The target is a Kelch repeat-containing protein from a flowering plant, and the sequence here may be just one domain of it.

Target sequence: MFRKCIYLFVQVQYGDVYMLDEGNKWKQLPPMPLPNSHIEFAWVLVNNSIIVVGGTTMKHPITKKMILVGDVFRFNLDSLRWSVIGRMPFRIKTTLAAFWNGWLYFTSGQRDRGPHDPSPRKVVGSIYRTKLSLT

Starting design, a 76-residue minibinder: MYEYFDYFTGKEIDTDLTLEEIIEKYEDLAEKYDKDPDIIAQVWIDDSYNDYLIFFNAMKKDGKPIEIVKVYVVKK

Co-folded model of the target and the binder:
């Protein structure tokens, strides 16, 4: 029986997180560890945790270029805590995340230019996966 | 069966392992870091090709690399 929906809204550039409760009232949750945007489809709900893949933090204060994120974040809805649970081989924004059969996948979006340059360059055509074990 | 090569040197590092076995090898390596909460260690797989790429990354939260391995995998 389908009983509940969870809506997640992440406010761009401040890391503020809001969740719509059963009574249609927005509740503020603990903020993300970093300001984050470009994550509209870059998340999944798994085992009462919200998993967020990558994004864009803030622009570099001097060069004004985007700074891409290479982290996988977890918000545990039981403990109400954020943590970093993974690090991708590269930074990425605007990716698509999915979870299936114990695997976290991401594909599409724009990756960084390499370890030394967090700004966007390449479109990702590959599918990447890692095992995801949430306890 | 698969052949496994270090991506940067091109040297063969393993043979006669299934894909599951080589992934498990690097998952076991990742477990060495479980006791340090400042280190994130995990295995990523690019399986968009007939030949897989396997990334093992152990890194500090601040991005400092501790141990990085990249393996390309060729199906025999």

The site is mostly strand, and includes target residues Val84 to Pro89 and Ser126 to Lys131, along with Val72, Trp103 and Phe106. The binder lays its third strand against target residues 127 to 130 through backbone hydrogen bonds, while its fourth strand reaches the target's Arg87, Pro89 and Tyr128. Every structure here is modelled, and each effect on binding is a computational judgement of the predicted interface, not a measurement.

## Candidate 1: position 19

With phenylalanine in place of Leu19, the binder shows no real change in predicted affinity. This first-helix leucine has no steady contact with the target, and the ring only grazes the target's Arg129. The binder's Gln42 gains a hydrogen bond to target Thr130, without evident benefit. The starting design stays.

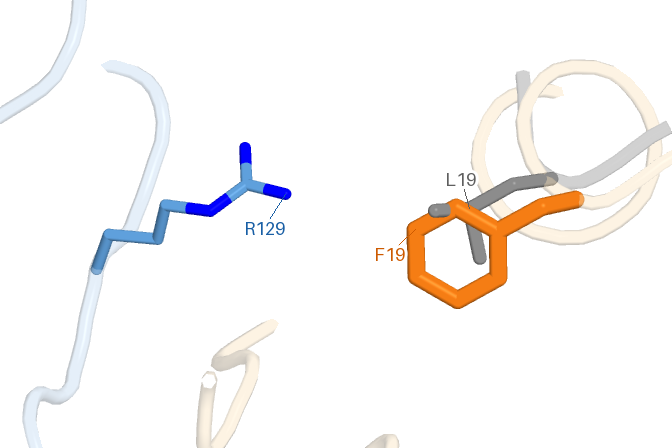
Phenylalanine (orange) in place of Leu19 (gray), with the target's Arg129 (blue). Dashes in these pictures mark polar contacts in a single prediction; a bond that most other predictions lack is treated as absent in the text.

## Candidate 2: position 59

After tyrosine goes in place of Met59, the predicted affinity is higher. Both side chains pack against the target's Arg87 from the fourth strand, so the contacts alone do not explain the gain. A flat ring may make a better surface for arginine than a flexible methionine does. This becomes the best design so far.

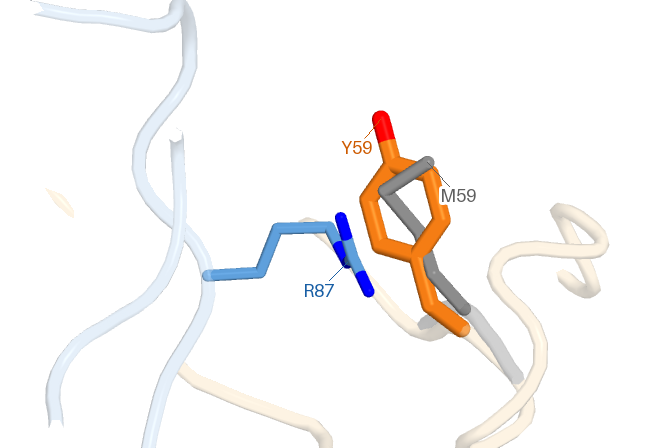
Tyrosine in place of Met59, with the target's Arg87.

## Candidate 3: position 45

With glutamate in place of Ile45, the binder's modelled hold is far weaker. Isoleucine packs on the target's Trp103 and Arg129 from the third strand. Glutamate keeps the Trp103 contact and the backbone bond to Arg129, but trades packing on that arginine for a salt bridge. The binder's Asp47 meanwhile loses its own bridge to Arg129 and its backbone bond to target Ile127. A charge probably suits this nonpolar spot poorly and loosens the strand pairing. Ile45 stays.

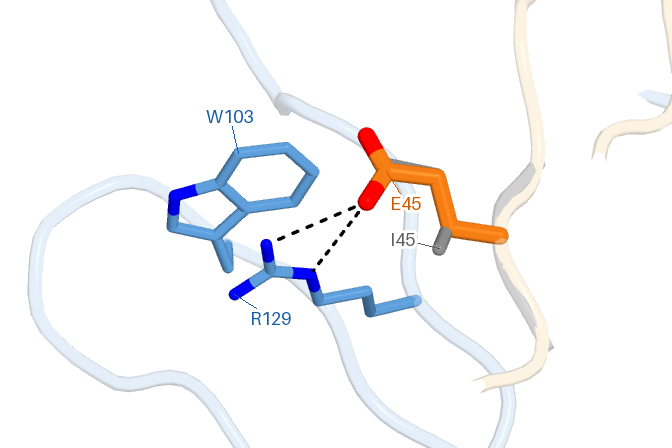
Glutamate in place of Ile45, with the target's Trp103 and Arg129.

## Candidate 4: position 47

Serine in place of Asp47 leaves computed affinity about level. At this end of the third strand, serine keeps the backbone bond to the target's Ile127 and gives up the salt bridge to Arg129. That bridge appears dispensable, as exposed ones often are. The mutation is not kept.

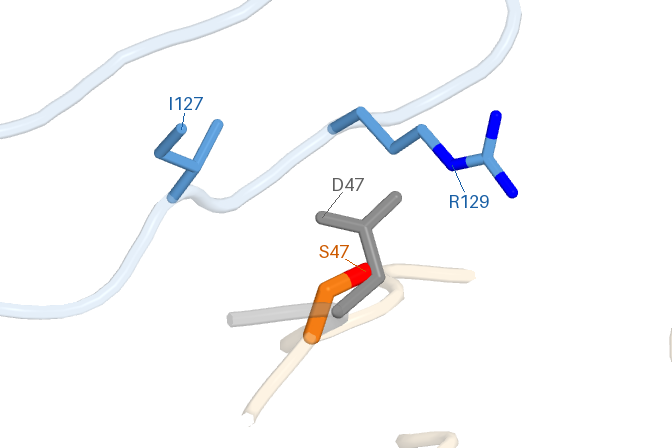
Serine in place of Asp47, with the target's Ile127 and Arg129.

## Candidate 5: position 44

With phenylalanine in place of Trp44, predicted binding is worse. From the middle of the third strand, tryptophan packs on the target's Val72, Arg87, Met88, Pro89, Phe106 and Tyr128 to Thr130, and hydrogen-bonds to the Arg87 backbone. Phenylalanine, smaller and lacking a ring NH, loses that bond and the contacts with Val72, Tyr128 and Arg129. New bonds to Arg87 from the binder's Asn57 and Lys61 do not appear to compensate. Trp44 stays.

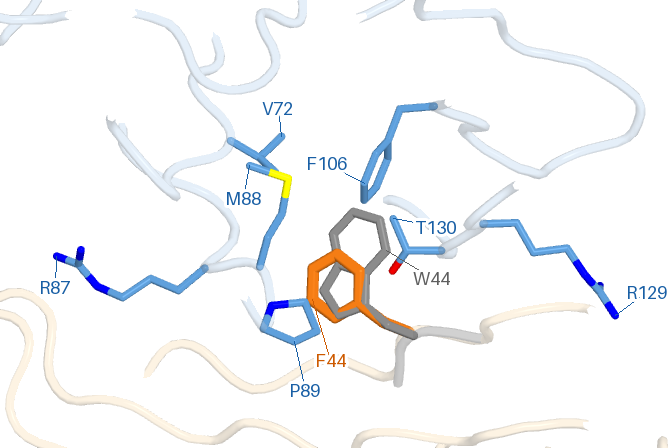
Phenylalanine in place of Trp44, with the target's Val72, Arg87, Met88, Pro89, Phe106, Arg129 and Thr130.

## Candidate 6: position 27

Methionine in place of Glu27, assessed against the target, brings essentially no change in predicted affinity. The first-helix glutamate only brushes the target's Lys131, whereas methionine packs on both Lys131 and Trp103. Elsewhere, the binder's Gln42 gains a bond to the target's Ile85 backbone, and its Ile40 loses contact with Gly86. These shifts may offset one another, and Glu27 remains.

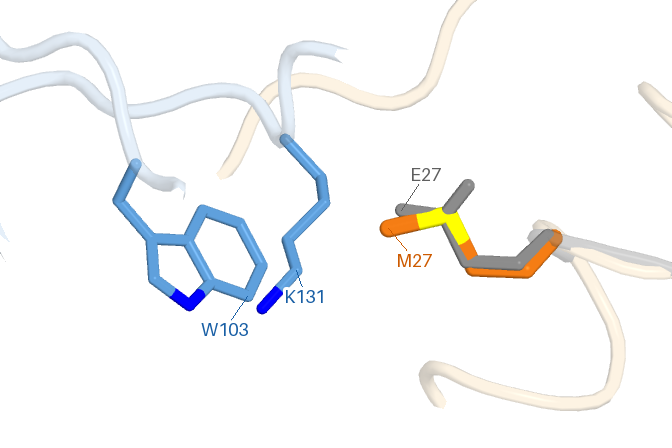
Methionine in place of Glu27, with the target's Trp103 and Lys131.

## Candidate 7: position 40

After valine goes in place of Ile40, the expected affinity is lower. Isoleucine packs on the target's Val84 and Gly86 from the third strand. Valine, a carbon shorter, reaches only Gly86, so the lost hydrophobic contact is the likely cost. Ile40 stays.

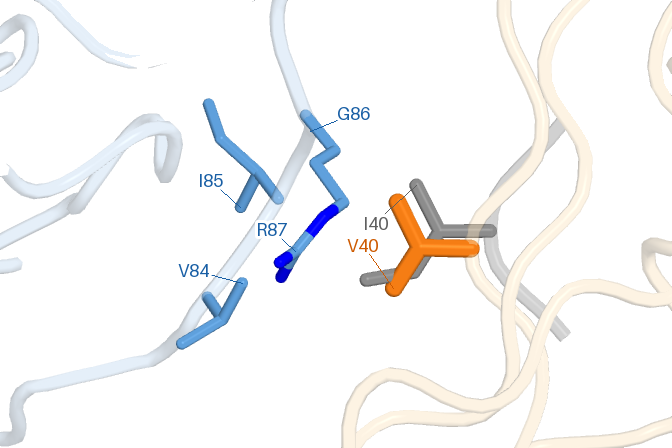
Valine in place of Ile40, with the target's Val84 to Arg87.

## Candidate 8: position 42

With asparagine in place of Gln42, the modelled hold is about the same. Either amide, on the third strand, packs on the target's Gly86 and hydrogen-bonds to the Arg87 backbone, which probably explains the tolerance. The binder's Asn57 gains a bond to that backbone, while its Asp46 loses one to target Tyr128. Gln42 is retained.

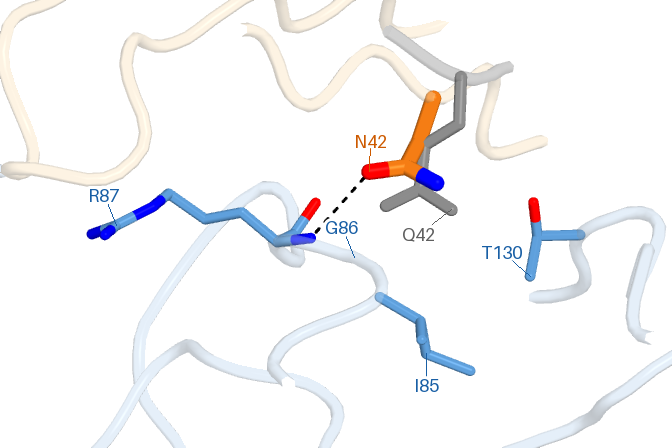
Asparagine in place of Gln42, with the target's Ile85, Gly86, Arg87 and Thr130.

## Candidate 9: position 46

Leucine in place of Asp46 sends computed affinity down. In the best design so far, this third-strand aspartate hydrogen-bonds to the target's Ser126 and Tyr128 and packs on the tyrosine. Leucine packs on both but can bond to neither, suggesting that these hydroxyl-bearing residues need a polar partner. The mutation is dropped.

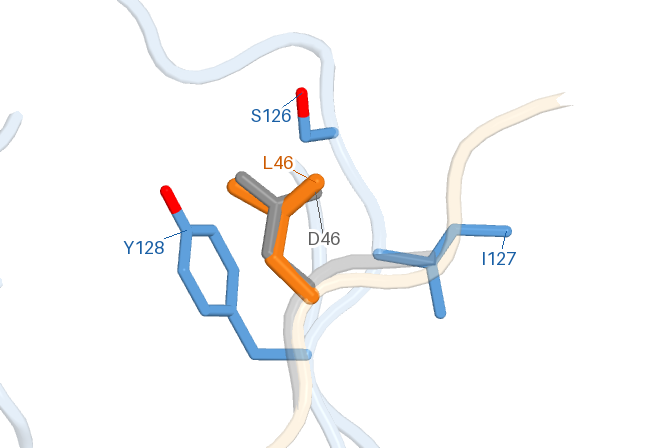
Leucine in place of Asp46, with the target's Ser126, Ile127 and Tyr128.

## Candidate 10: position 47

With tryptophan in place of Asp47, predicted binding is worse. The backbone bond to the target's Ile127 survives and the salt bridge to Arg129 goes. Serine loses the same bridge at no clear cost, so the likelier problem is a bulky ring that finds nothing to pack against on the target. Asp47 stays.

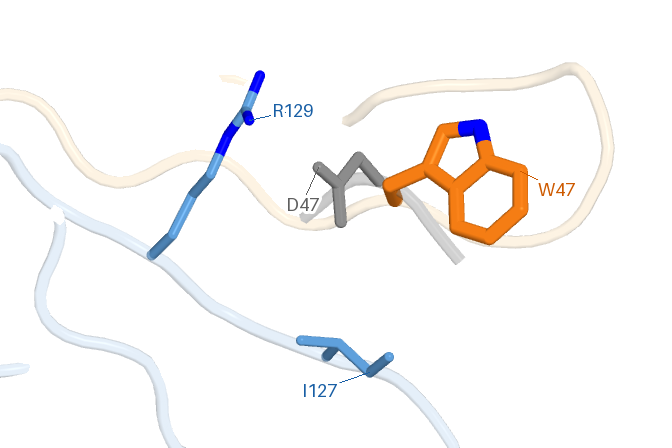
Tryptophan in place of Asp47, with the target's Ile127 and Arg129.

## Candidate 11: position 47

Tyrosine in place of Asp47 gives a loss in predicted affinity. It keeps the backbone bond to the target's Ile127 and replaces the salt bridge with a hydrogen bond and packing on Arg129. Those contacts do not account for the loss, though the tryptophan result suggests that large aromatics sit badly here. The mutation is set aside.

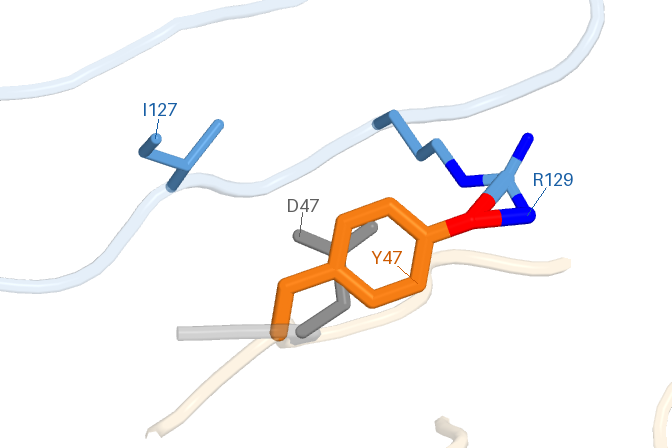
Tyrosine in place of Asp47, with the target's Ile127 and Arg129.

## Candidate 12: position 46

After glutamate goes in place of Asp46, the computed affinity is higher. Glutamate keeps the hydrogen bonds to the target's Ser126 and Tyr128 and now packs on the serine as well as the tyrosine. Its extra methylene seems to supply the packing that leucine offers without sacrificing the carboxylate. Carrying Tyr59 and Glu46, this becomes the best design so far.

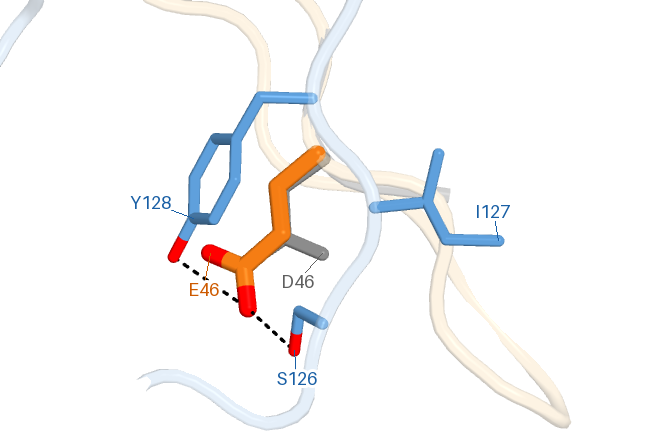
Glutamate in place of Asp46, with the target's Ser126, Ile127 and Tyr128.

## Candidate 13: position 47

With glutamate in place of Asp47, the modelled hold is essentially unchanged. The backbone bond to the target's Ile127 and the salt bridge to Arg129 persist, though packing on the arginine lapses. The binder's Ile40 also slips off target Gly86, and its Phe55 off target Tyr128. A flexible polar side chain seems acceptable here, but Asp47 stays.

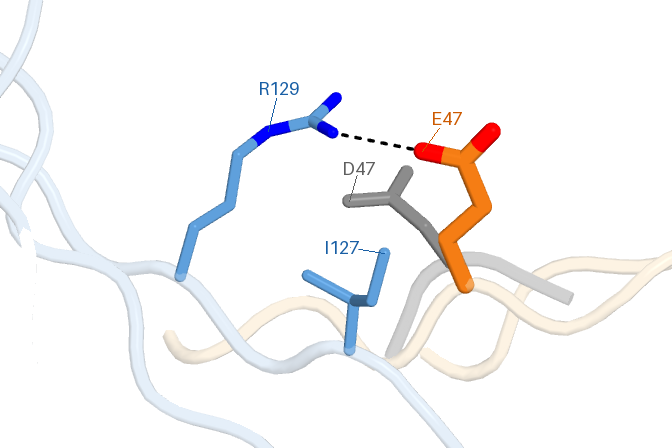
Glutamate in place of Asp47, with the target's Ile127 and Arg129.

## Candidate 14: position 48

Arginine in place of Ser48 sends predicted affinity up. In the best design so far, this serine, in the loop after the third strand, has no steady target contact, and arginine merely grazes the target's Ser126. So faint a contact leaves the gain unexplained. Arg48 joins Tyr59 and Glu46 in the best design so far.

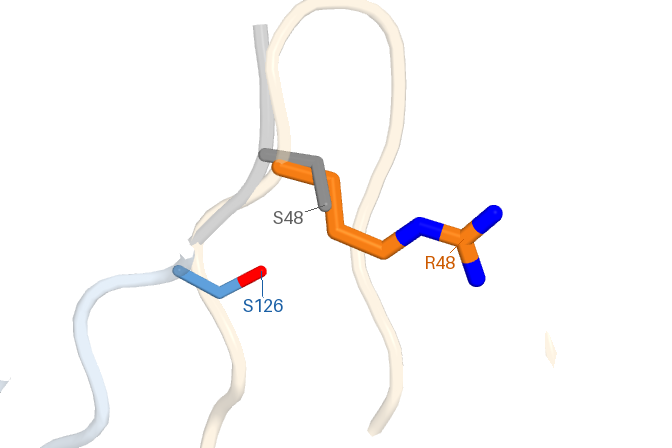
Arginine in place of Ser48, with the target's Ser126.

## Candidate 15: position 44

With phenylalanine in place of Trp44, now alongside Glu46 and Arg48, predicted binding is far worse. Again the bond to the target's Arg87 backbone goes, with the packing on Val72, Tyr128 and Arg129. The binder's Ile40 also loses target Val84, and its Asp47 stops packing on Arg129, while its Glu27 gains a salt bridge to target Lys131. The full indole appears to help seat the whole strand. Trp44 stays.

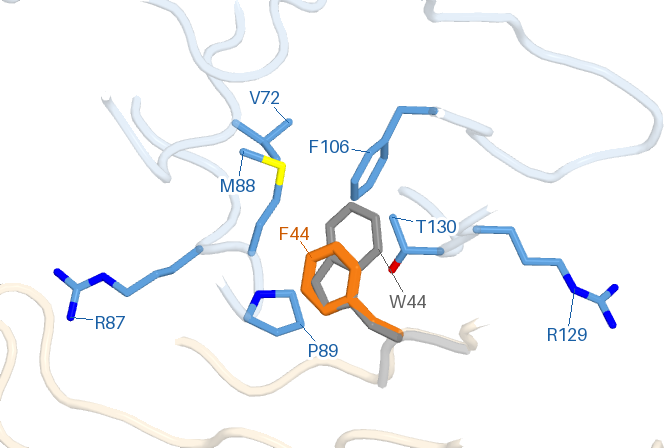
Phenylalanine in place of Trp44, with the target's Val72, Arg87, Met88, Pro89, Phe106, Arg129 and Thr130.

## Candidate 16: position 46

Leucine in place of Glu46 gives a large loss in computed affinity. Both residues pack on the target's Ser126 and Tyr128, but only glutamate hydrogen-bonds to them. With those packing partners unchanged, the missing polar bonds are the probable cause. Glu46 stays.

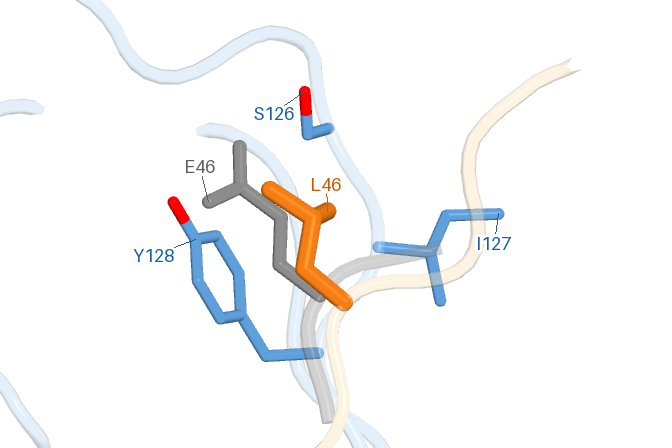
Leucine in place of Glu46, with the target's Ser126, Ile127 and Tyr128.

## Candidate 17: position 42

After asparagine goes in place of Gln42 in this later background, the predicted affinity is about the same. Glutamine here bonds to the backbone of the target's Ile85 as well as Arg87. The shorter amide loses Ile85 but keeps the Arg87 bond and the packing on Gly86, which apparently suffices. Gln42 remains.

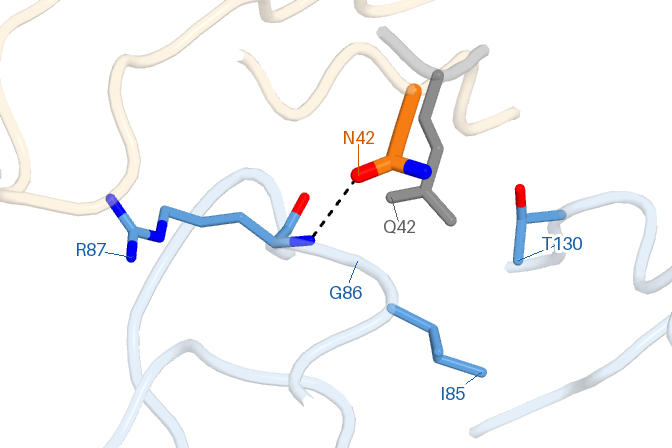
Asparagine in place of Gln42, with the target's Ile85, Gly86, Arg87 and Thr130.

## The final design

The best design overall is candidate 14, with glutamate in place of Asp46, arginine in place of Ser48 and tyrosine in place of Met59. It is predicted to bind far better than the start, and its interface is modelled with confidence. In this model, the binder's Tyr59 also hydrogen-bonds to the backbone of the target's Gly86 and Arg87.

Final sequence: MYEYFDYFTGKEIDTDLTLEEIIEKYEDLAEKYDKDPDIIAQVWIEDRYNDYLIFFNAYKKDGKPIEIVKVYVVKK

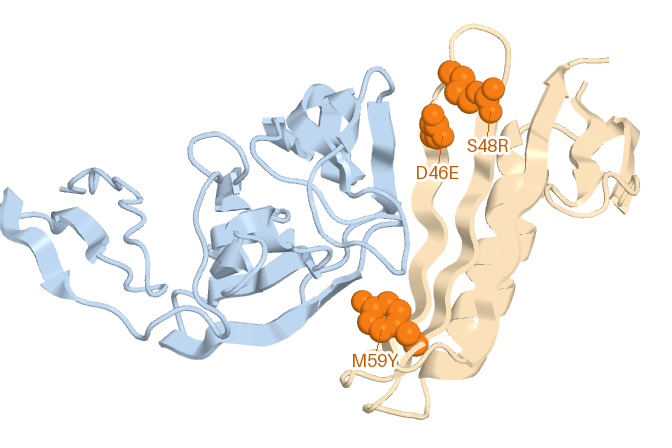
The final complex, with the target pale blue, the binder pale orange and the side chains that differ from the start as orange spheres.

## What this target wants

The predictions favor a binder strand paired with target residues 127 to 130, with tryptophan at position 44 to span the surface around the target's Met88, Pro89 and Phe106 and bond to the Arg87 backbone. They favor isoleucine at binder position 40, reaching target Val84, and at 45, against target Trp103 and Arg129. Binder position 46 does best with glutamate, which both packs on and bonds to target Ser126 and Tyr128. Tyrosine is preferred at 59, beside target Arg87, and arginine at 48, for reasons that remain unclear.

Binder position 42 accepts either amide, 47 accepts serine or either acid, and the helix mutations at 19 and 27 make little difference. The predictions argue against shrinking the side chains at 40 and 44, placing an acid at 45, removing the carboxylate at 46, or putting a large aromatic ring at 47.